# Mutating a minibinder against a bacterial DUF4178 domain-containing protein

Target, a bacterial DUF4178 domain-containing protein: MNVEEFRKNIKIDSRIIADNREFAVEEIIKFRLDDGSFYMKCFLSDGFVLADDLGSNSFVLVREVDNNIQQPFPETLEYDGKQFNFLFDAHAVAEEVQGREIFKKGEGEKYWDYESEDGSYLSLGINDGSDERQDFYGKMIKDVEIL

Starting binder: GEEEELILNAADKRQVKKNLRRVENAAKKLREVIAAGEPDGEAEIQGLRAYIRETLAESQEVIDDIRARGFTDDAADLQAKLEAKEREVEPLLN

A model of the two together, with the target as the first chain:
Amino acid sequence: MNVEEFRKNIKIDSRIIADNREFAVEEIIKFRLDDGSFYMKCFLSDGFVLADDLGSNSFVLVREVDNNIQQPFPETLEYDGKQFNFLFDAHAVAEEVQGREIFKKGEGEKYWDYESEDGSYLSLGINDGSDERQDFYGKMIKDVEIL
Amino acid sequence: GEEEELILNAADKRQVKKNLRRVENAAKKLREVIAAGEPDGEAEIQGLRAYIRETLAESQEVIDDIRARGFTDDAADLQAKLEAKEREVEPLLN
């Protein structure tokens, strides 16, 4: 299904198929970007995270990772034996939260996203209040199914 | 609604900007592959050229959508950026 359908139908405890894997939805966050748009971030079972992108009508499926990448974040970086290129940065605030509340309403994050040639995706994030890193690694996917 | 149109416009503008960065990144890689001059590099050259052409074409489509929704100042700004990028990469595509 596309991003518009996903946003209408996703709910806590939904079962979804992403990248030929089945997950349960544990938390849903509507993140409001500074430009007034938003994206949905879903924390899934098994430590996975799904985020949508309305502009590309696609998703990323990622997991949280630890790394030693320090600010200032470069235009290109190497991670997991791959070269990643900077794509964009943004700031967003959790406007609506459902489920486990790993992220709480009103919390904000600045993030810098990178992609590799093979479709791998890396997001480097910093929490507004705590300055803690929240970094994610995985891949871009075109489609998601809600069971 | 008017709010939904503003949200879609912001997402589309971001998509064009991301696509132009993707073109820049692909152009840098293309220059490297051409400079390396390896005997088996031709398939990669043609793949990067196709990717750049497709990404520029997609960006034009998104700009056209922005314009059709009435965001003409945004569309004009992005059109200028797209055309500048097209001129920059033109020598690499032939």
């Amino acid at each position: 299904m596309n991003v518009e359908e996903f946003r209408k139908n996703i709910k806590i405890d939904s079962r979804i198929i992403a990248d030929n894997r089945e997950f349960a939805v544990e938390e849903i966050i509507k993140f409001r970007l500074d430009d007034g748009s938003f994206y949905m971030k879903c924390f899934l079972s098994d430590g996975f995270v799904l985020a949508d992108d309305l502009g590309s009508n696609s998703f990323v499926l990622v997991r949280e990772v630890d790394n030693n990448i320090q600010q200032p974040f470069p235009e290109t970086l190497e991670y997991d034996g791959k070269q990643f290129n900077f794509l964009f940065d943004a700031h967003a605030v959790a406007e609506e939260v459902q489920g486990r509340e790993i992220f709480k309403k009103g919390e904000g994050e600045k993030y810098w996203d990178y992609e590799s040639e093979d479709g791998s995706y890396l997001s480097l994030g910093i929490n507004d209040g705590s300055d803690e890193r929240q970094d994610f690694y995985g891949k871009m996917i075109k489609d998601v199914e809600i069971l | 609604g008017e709010e939904e149109e503003l949200i879609l416009n912001a997402a589309d503008k971001r998509q064009v900007k991301k696509n132009l960065r993707r073109v820049e990144n692909a152009a840098k890689k293309l220059r490297e592959v051409i400079a390396a001059g390896e005997p088996d590099g031709e398939a990669e050259i043609q793949g990067l050229r196709a990717y750049i052409r497709e990404t520029l074409a997609e960006s034009q489509e998104v700009i056209d959508d922005i314009r059709a929704r009435g965001f003409t100042d945004d569309a004009a700004d992005l059109q200028a950026k797209l055309e500048a990028k097209e001129r920059e990469v033109e020598p690499l595509l032939n």

Every structure and every effect on binding described here comes from computation, not experiment.

1. Q: Binder Y51, on helix 2, grazes target E115. Should Y51->E bind worse than the starting design, our first incumbent? A: No, it is predicted to bind about the same, so the incumbent stays. E51 makes no steady contact, which suggests the tyrosine's light touch contributes little.

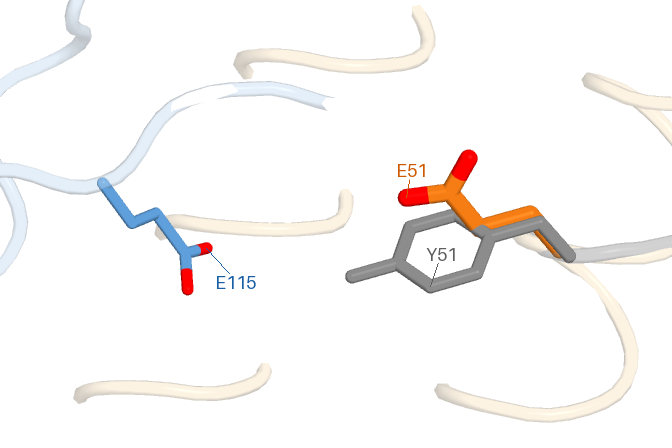
Y51->E beside target E115, with the old side chain in gray, the new one in orange and target residues in blue. Each close-up shows one of several predicted models, with close polar atoms joined by dashes; the description keeps to bonds found in a majority of the models.

2. Q: Binder R21, on helix 1, forms a salt bridge with target E75 and rests against F86 and L87. What does R21->I do to affinity? A: Predicted affinity hardly moves, and R21 stays. Isoleucine loses the bridge and only brushes target F86 and L87. The contacts do not explain why this costs so little.

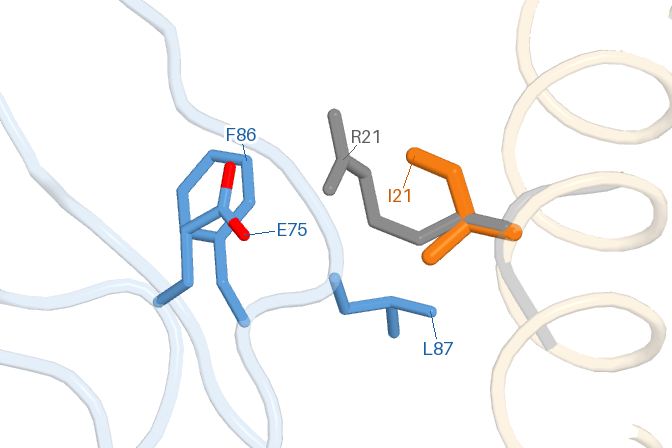
R21->I with target E75, F86 and L87.

3. Q: On helix 1, binder A10 lies against target D35, while binder R14 salt-bridges to D35, hydrogen-bonds to S37 and leans on F88. Is A10->L + R14->P bad news? A: Yes, predicted binding suffers badly. Both new residues make only glancing contact, and binder I7 slips off target S37. Proline removes the charge and probably distorts the helix, though this round cannot separate the two mutations.

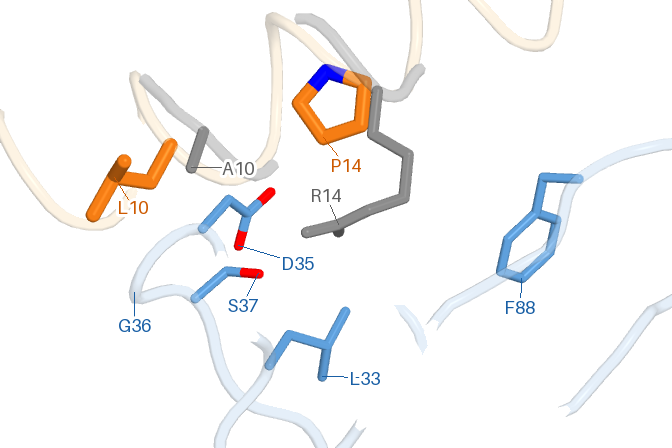
A10->L + R14->P with target L33, D35, G36, S37 and F88.

4. Q: Binder Q15, on helix 1, meets target loop residues G55 and S56, hydrogen-bonding to the S56 backbone. How does Q15->N compare with the incumbent? A: It matches closely in predicted affinity and is not kept. The shorter amide touches target G55 and bonds to that backbone instead, apparently an even trade.

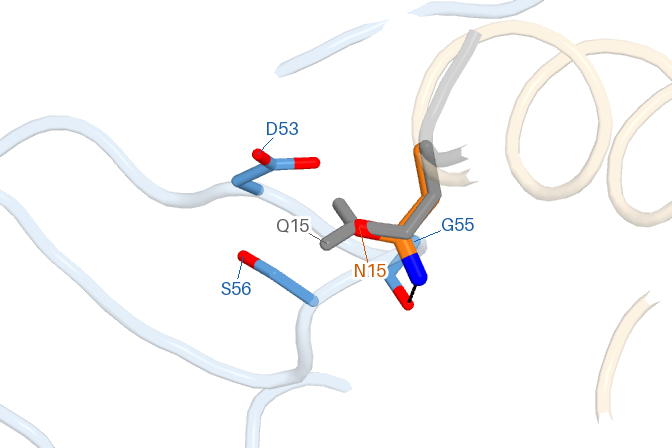
Q15->N with target D53, G55 and S56.

5. Q: On helix 1, binder K18 salt-bridges to target D53 and lies across L87 and F88, while binder N25 touches target N85. Is K18->N + N25->I a poorer binder? A: Yes, it is predicted to be poorer. The binder docks differently, with N18 against target I102 and I25 against target G129. Losing the lysine's charge and reach may undo the original pose, but either mutation could contribute.

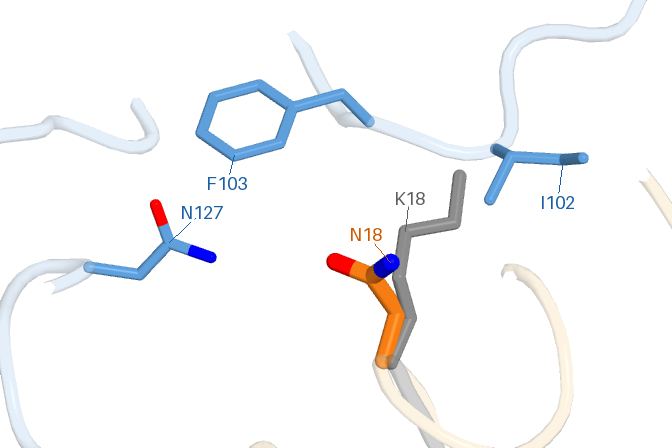
K18->N with target I102, F103 and N127, the old binder overlaid on the new pose.

6. Q: Binder K18 still pairs with target D53 and covers L87 and F88. Would K18->W make the binder better? A: Probably not; the prediction looks far worse. No reliable placement emerges, so there are no new contacts to interpret. A bulky, uncharged ring plausibly suits this site much less than a flexible chain with a positive tip.

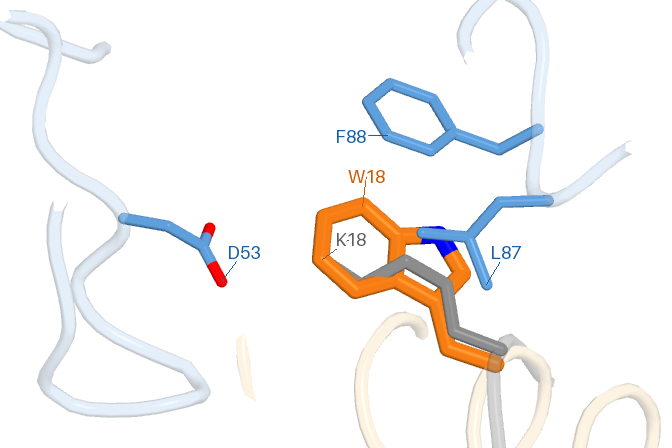
K18->W with target D53, L87 and F88.

7. Q: Binder N25 sits against target N85. Should N25->T bind worse than the incumbent? A: No, about the same is expected, and N25 stays. Threonine also rests on target N85, so another small polar residue seems adequate in this design.

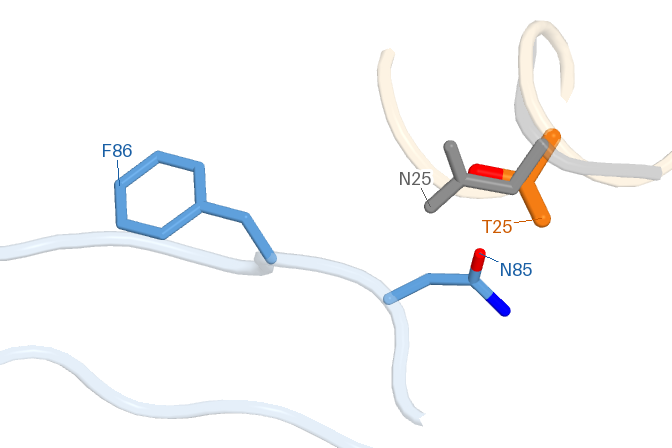
N25->T with target N85 and F86.

8. Q: Binder R21 bridges to target E75 and lies over F86 and L87. What does R21->K do to affinity? A: It raises predicted affinity, giving a new incumbent. Lysine keeps those contacts, and binder N25 gains a hydrogen bond to the target F86 backbone. Since isoleucine is tolerated here, the gain probably reflects a subtly better local fit more than the charge itself.

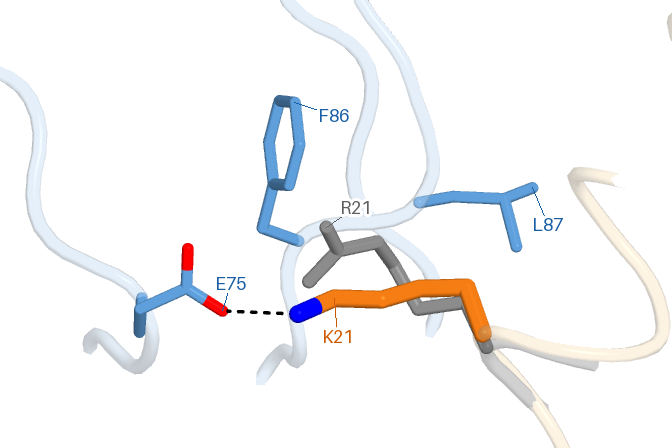
R21->K with target E75, F86 and L87.

9. Q: Binder E3, near the start of helix 1, only brushes target R32. Is E3->W bad news for binding? A: Yes, predicted binding drops sharply. Tryptophan finds no steady partner, and binder I7 loses contact with target S37. Lost attraction to the positive target R32 may matter, but the contacts do not fully explain so large a fall.

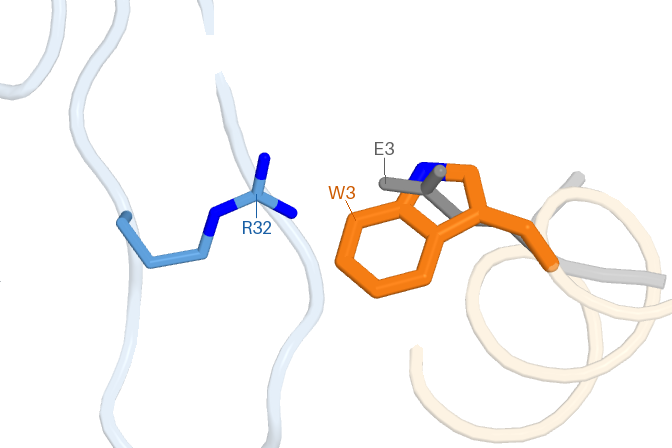
E3->W with target R32.

10. Q: Binder A11, on helix 1, nestles against target L54. How does A11->G compare with the incumbent? A: It falls far short in predicted affinity. Glycine merely skims target S37 and G55, and binder L8 also leaves target L54, although binder R14 picks up target L33. Removing the methyl group likely weakens both a hydrophobic contact and the helix.

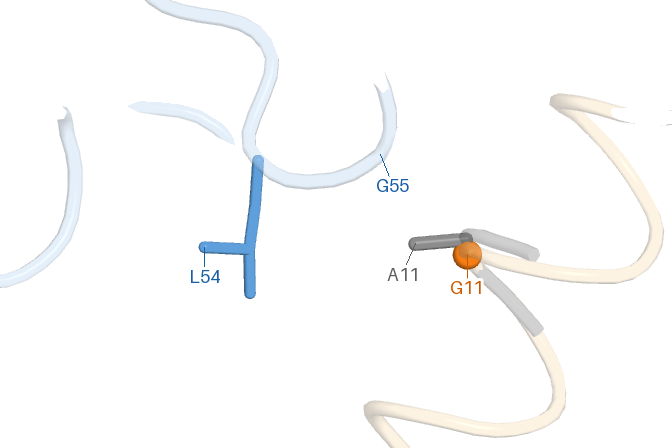
A11->G with target L54 and G55.

11. Q: Binder E44, on helix 2, has no steady contact in the incumbent, though it lies near target E117 in the starting design. Is E44->H a poorer binder? A: No, it is predicted to be better and becomes the incumbent. Histidine rests against target E117 and hydrogen-bonds to it. Replacing a negative charge with a hydrogen-bond donor probably suits that acidic neighbor, even though binder E24 now approaches the like-charged target E75.

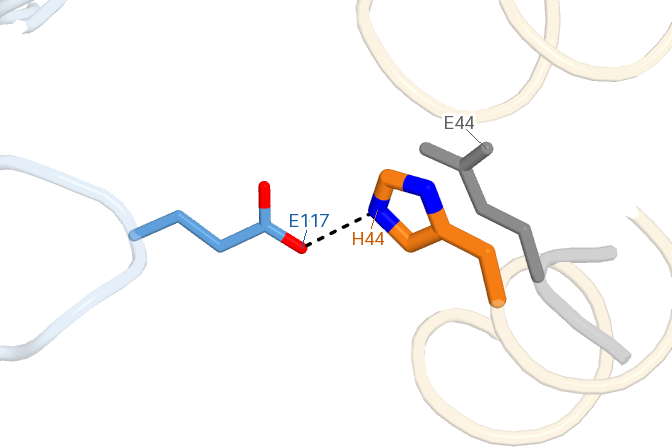
E44->H with target E117.

12. Q: On helix 1, binder D12 has no stable partner, and binder Q15 touches target G55 and S56, bonding to the latter's backbone. Would D12->L + Q15->H make the binder better? A: Probably, yes: predicted binding improves, and both mutations carry forward. L12 grazes target G55, while H15 lies against G55 and S56 without the hydrogen bond. The ring may fit this loop well, or shedding a negative charge may help; neither mutation is tested alone.

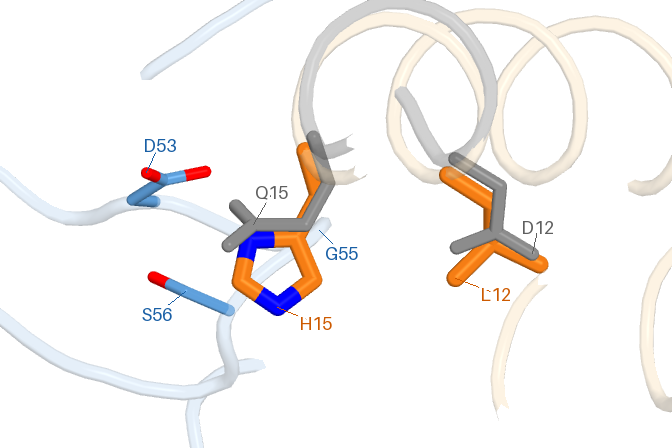
D12->L + Q15->H with target D53, G55 and S56.

13. Q: Binder K18 holds its salt bridge to target D53 and its contacts with L87 and F88. Should K18->R bind worse than the incumbent? A: No, the prediction is about the same, and lysine stays. Arginine reproduces those contacts. Alongside the asparagine and tryptophan variants, this suggests the position needs a long, positive side chain.

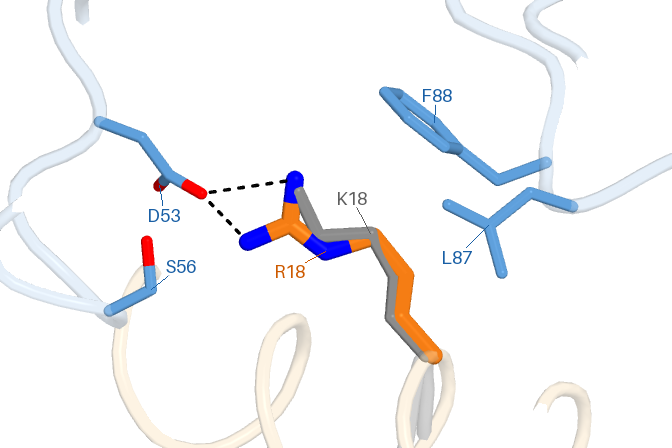
K18->R with target D53, S56, L87 and F88.

14. Q: On helix 1, binder I7 presses on target S37 and F38, while binder R22 lies against target L87 and salt-bridges to E115. What does I7->A + R22->F do to affinity? A: It greatly reduces predicted affinity. A7 only skims target R32, G36 and S37, and F22 touches target L87 and E115 without the bridge. Binder A10 gains target S37, but binder A11 leaves target L54. Lost bulk and lost charge are both plausible causes.

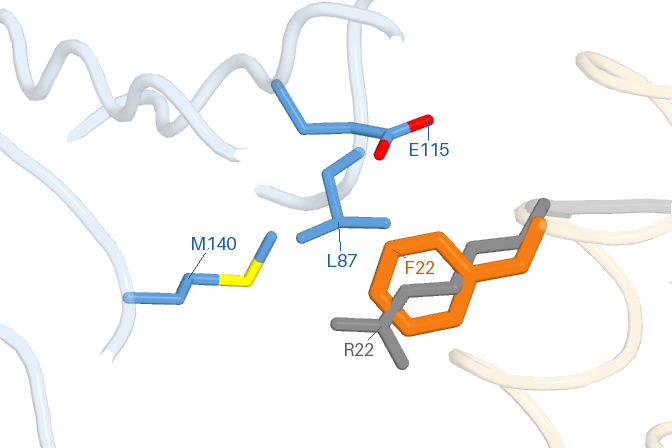
R22->F with target L87, E115 and M140.

15. Q: Binder K21 bridges to target E75 over F86 and L87, and binder N25 touches target N85 and bonds to the F86 backbone. Is K21->W + N25->T bad news? A: Yes, predicted binding suffers. W21 keeps lysine's neighbors and takes over the backbone bond, while T25 touches only target N85. Binder K28 now bridges to target E75 and binder E24 no longer crowds it, but binder H44 loses target E117. That loss may outweigh the gains, and neither mutation can be blamed alone.

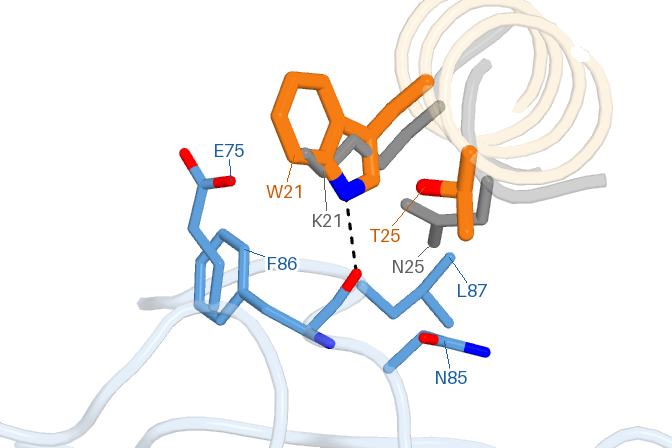
K21->W + N25->T with target E75, N85, F86 and L87.

16. Q: Binder A10 now makes only light contact with target D35 and S37. How does A10->S compare with the incumbent? A: It is a close match in predicted affinity, so alanine stays. Serine brushes the same residues, and its hydroxyl appears to add nothing.

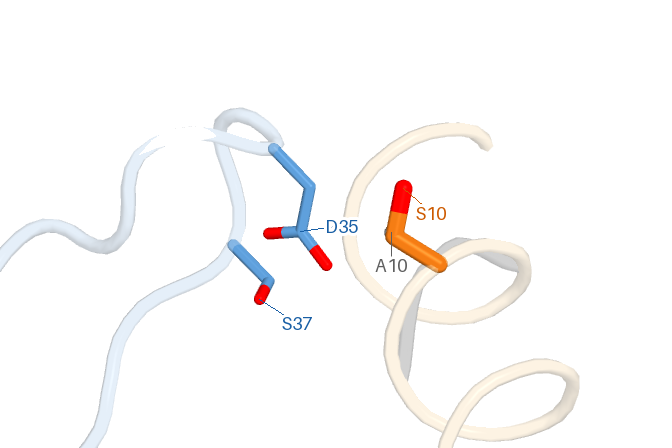
A10->S with target D35 and S37.

17. Q: Neither binder G1, at the chain's tip, nor binder K17, on helix 1, steadily touches the target. Would G1->S + K17->R make the binder better? A: Probably not; predicted binding looks unchanged, and the incumbent stands. S1 stays free and R17 just reaches target D35, so both positions seem peripheral.

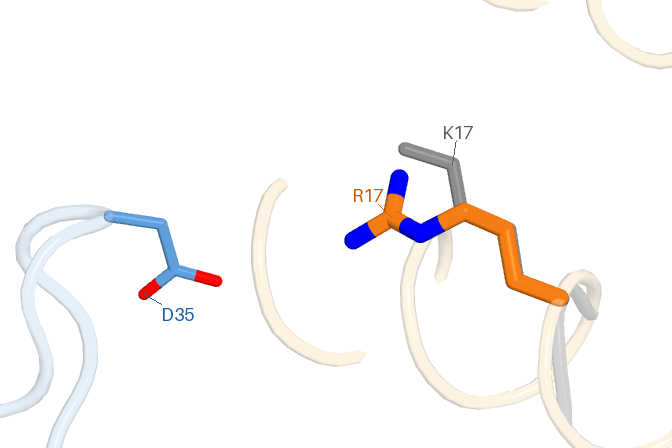
K17->R with target D35.

The best design comes from round 12 and carries D12->L + Q15->H + R21->K + E44->H. It is predicted to bind far better than the start, with a confidently modelled interface.

Final binder: GEEEELILNAALKRHVKKNLKRVENAAKKLREVIAAGEPDGEAHIQGLRAYIRETLAESQEVIDDIRARGFTDDAADLQAKLEAKEREVEPLLN

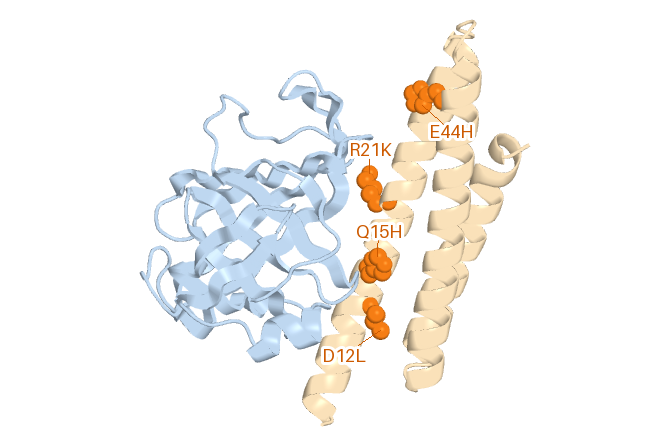
The final complex, with the target in pale blue, the binder in pale orange and side chains that differ from the start as orange spheres.

The predictions favor a binder whose first helix combines hydrophobic contact with positive charge. Binder I7 supplies bulk against target S37 and F38, while binder L8 and the small A11 meet target L54. Long, positive side chains at binder positions 14, 18 and 22 pair with target D35, D53 and E115, respectively, with lysine or arginine serving at 18. Lysine does best at binder position 21, near target E75, with binder N25 bonding to the target F86 backbone. Histidine is favored at binder position 44, opposite target E117, as is the binder pair L12 and H15 beside target G55.

The predictions disfavor glycine at binder position 11 and tryptophan at 3 or 18. With less certainty, because these mutations come in pairs, they also argue against proline at 14, alanine at 7, asparagine at 18 and aromatic rings at 21 or 22.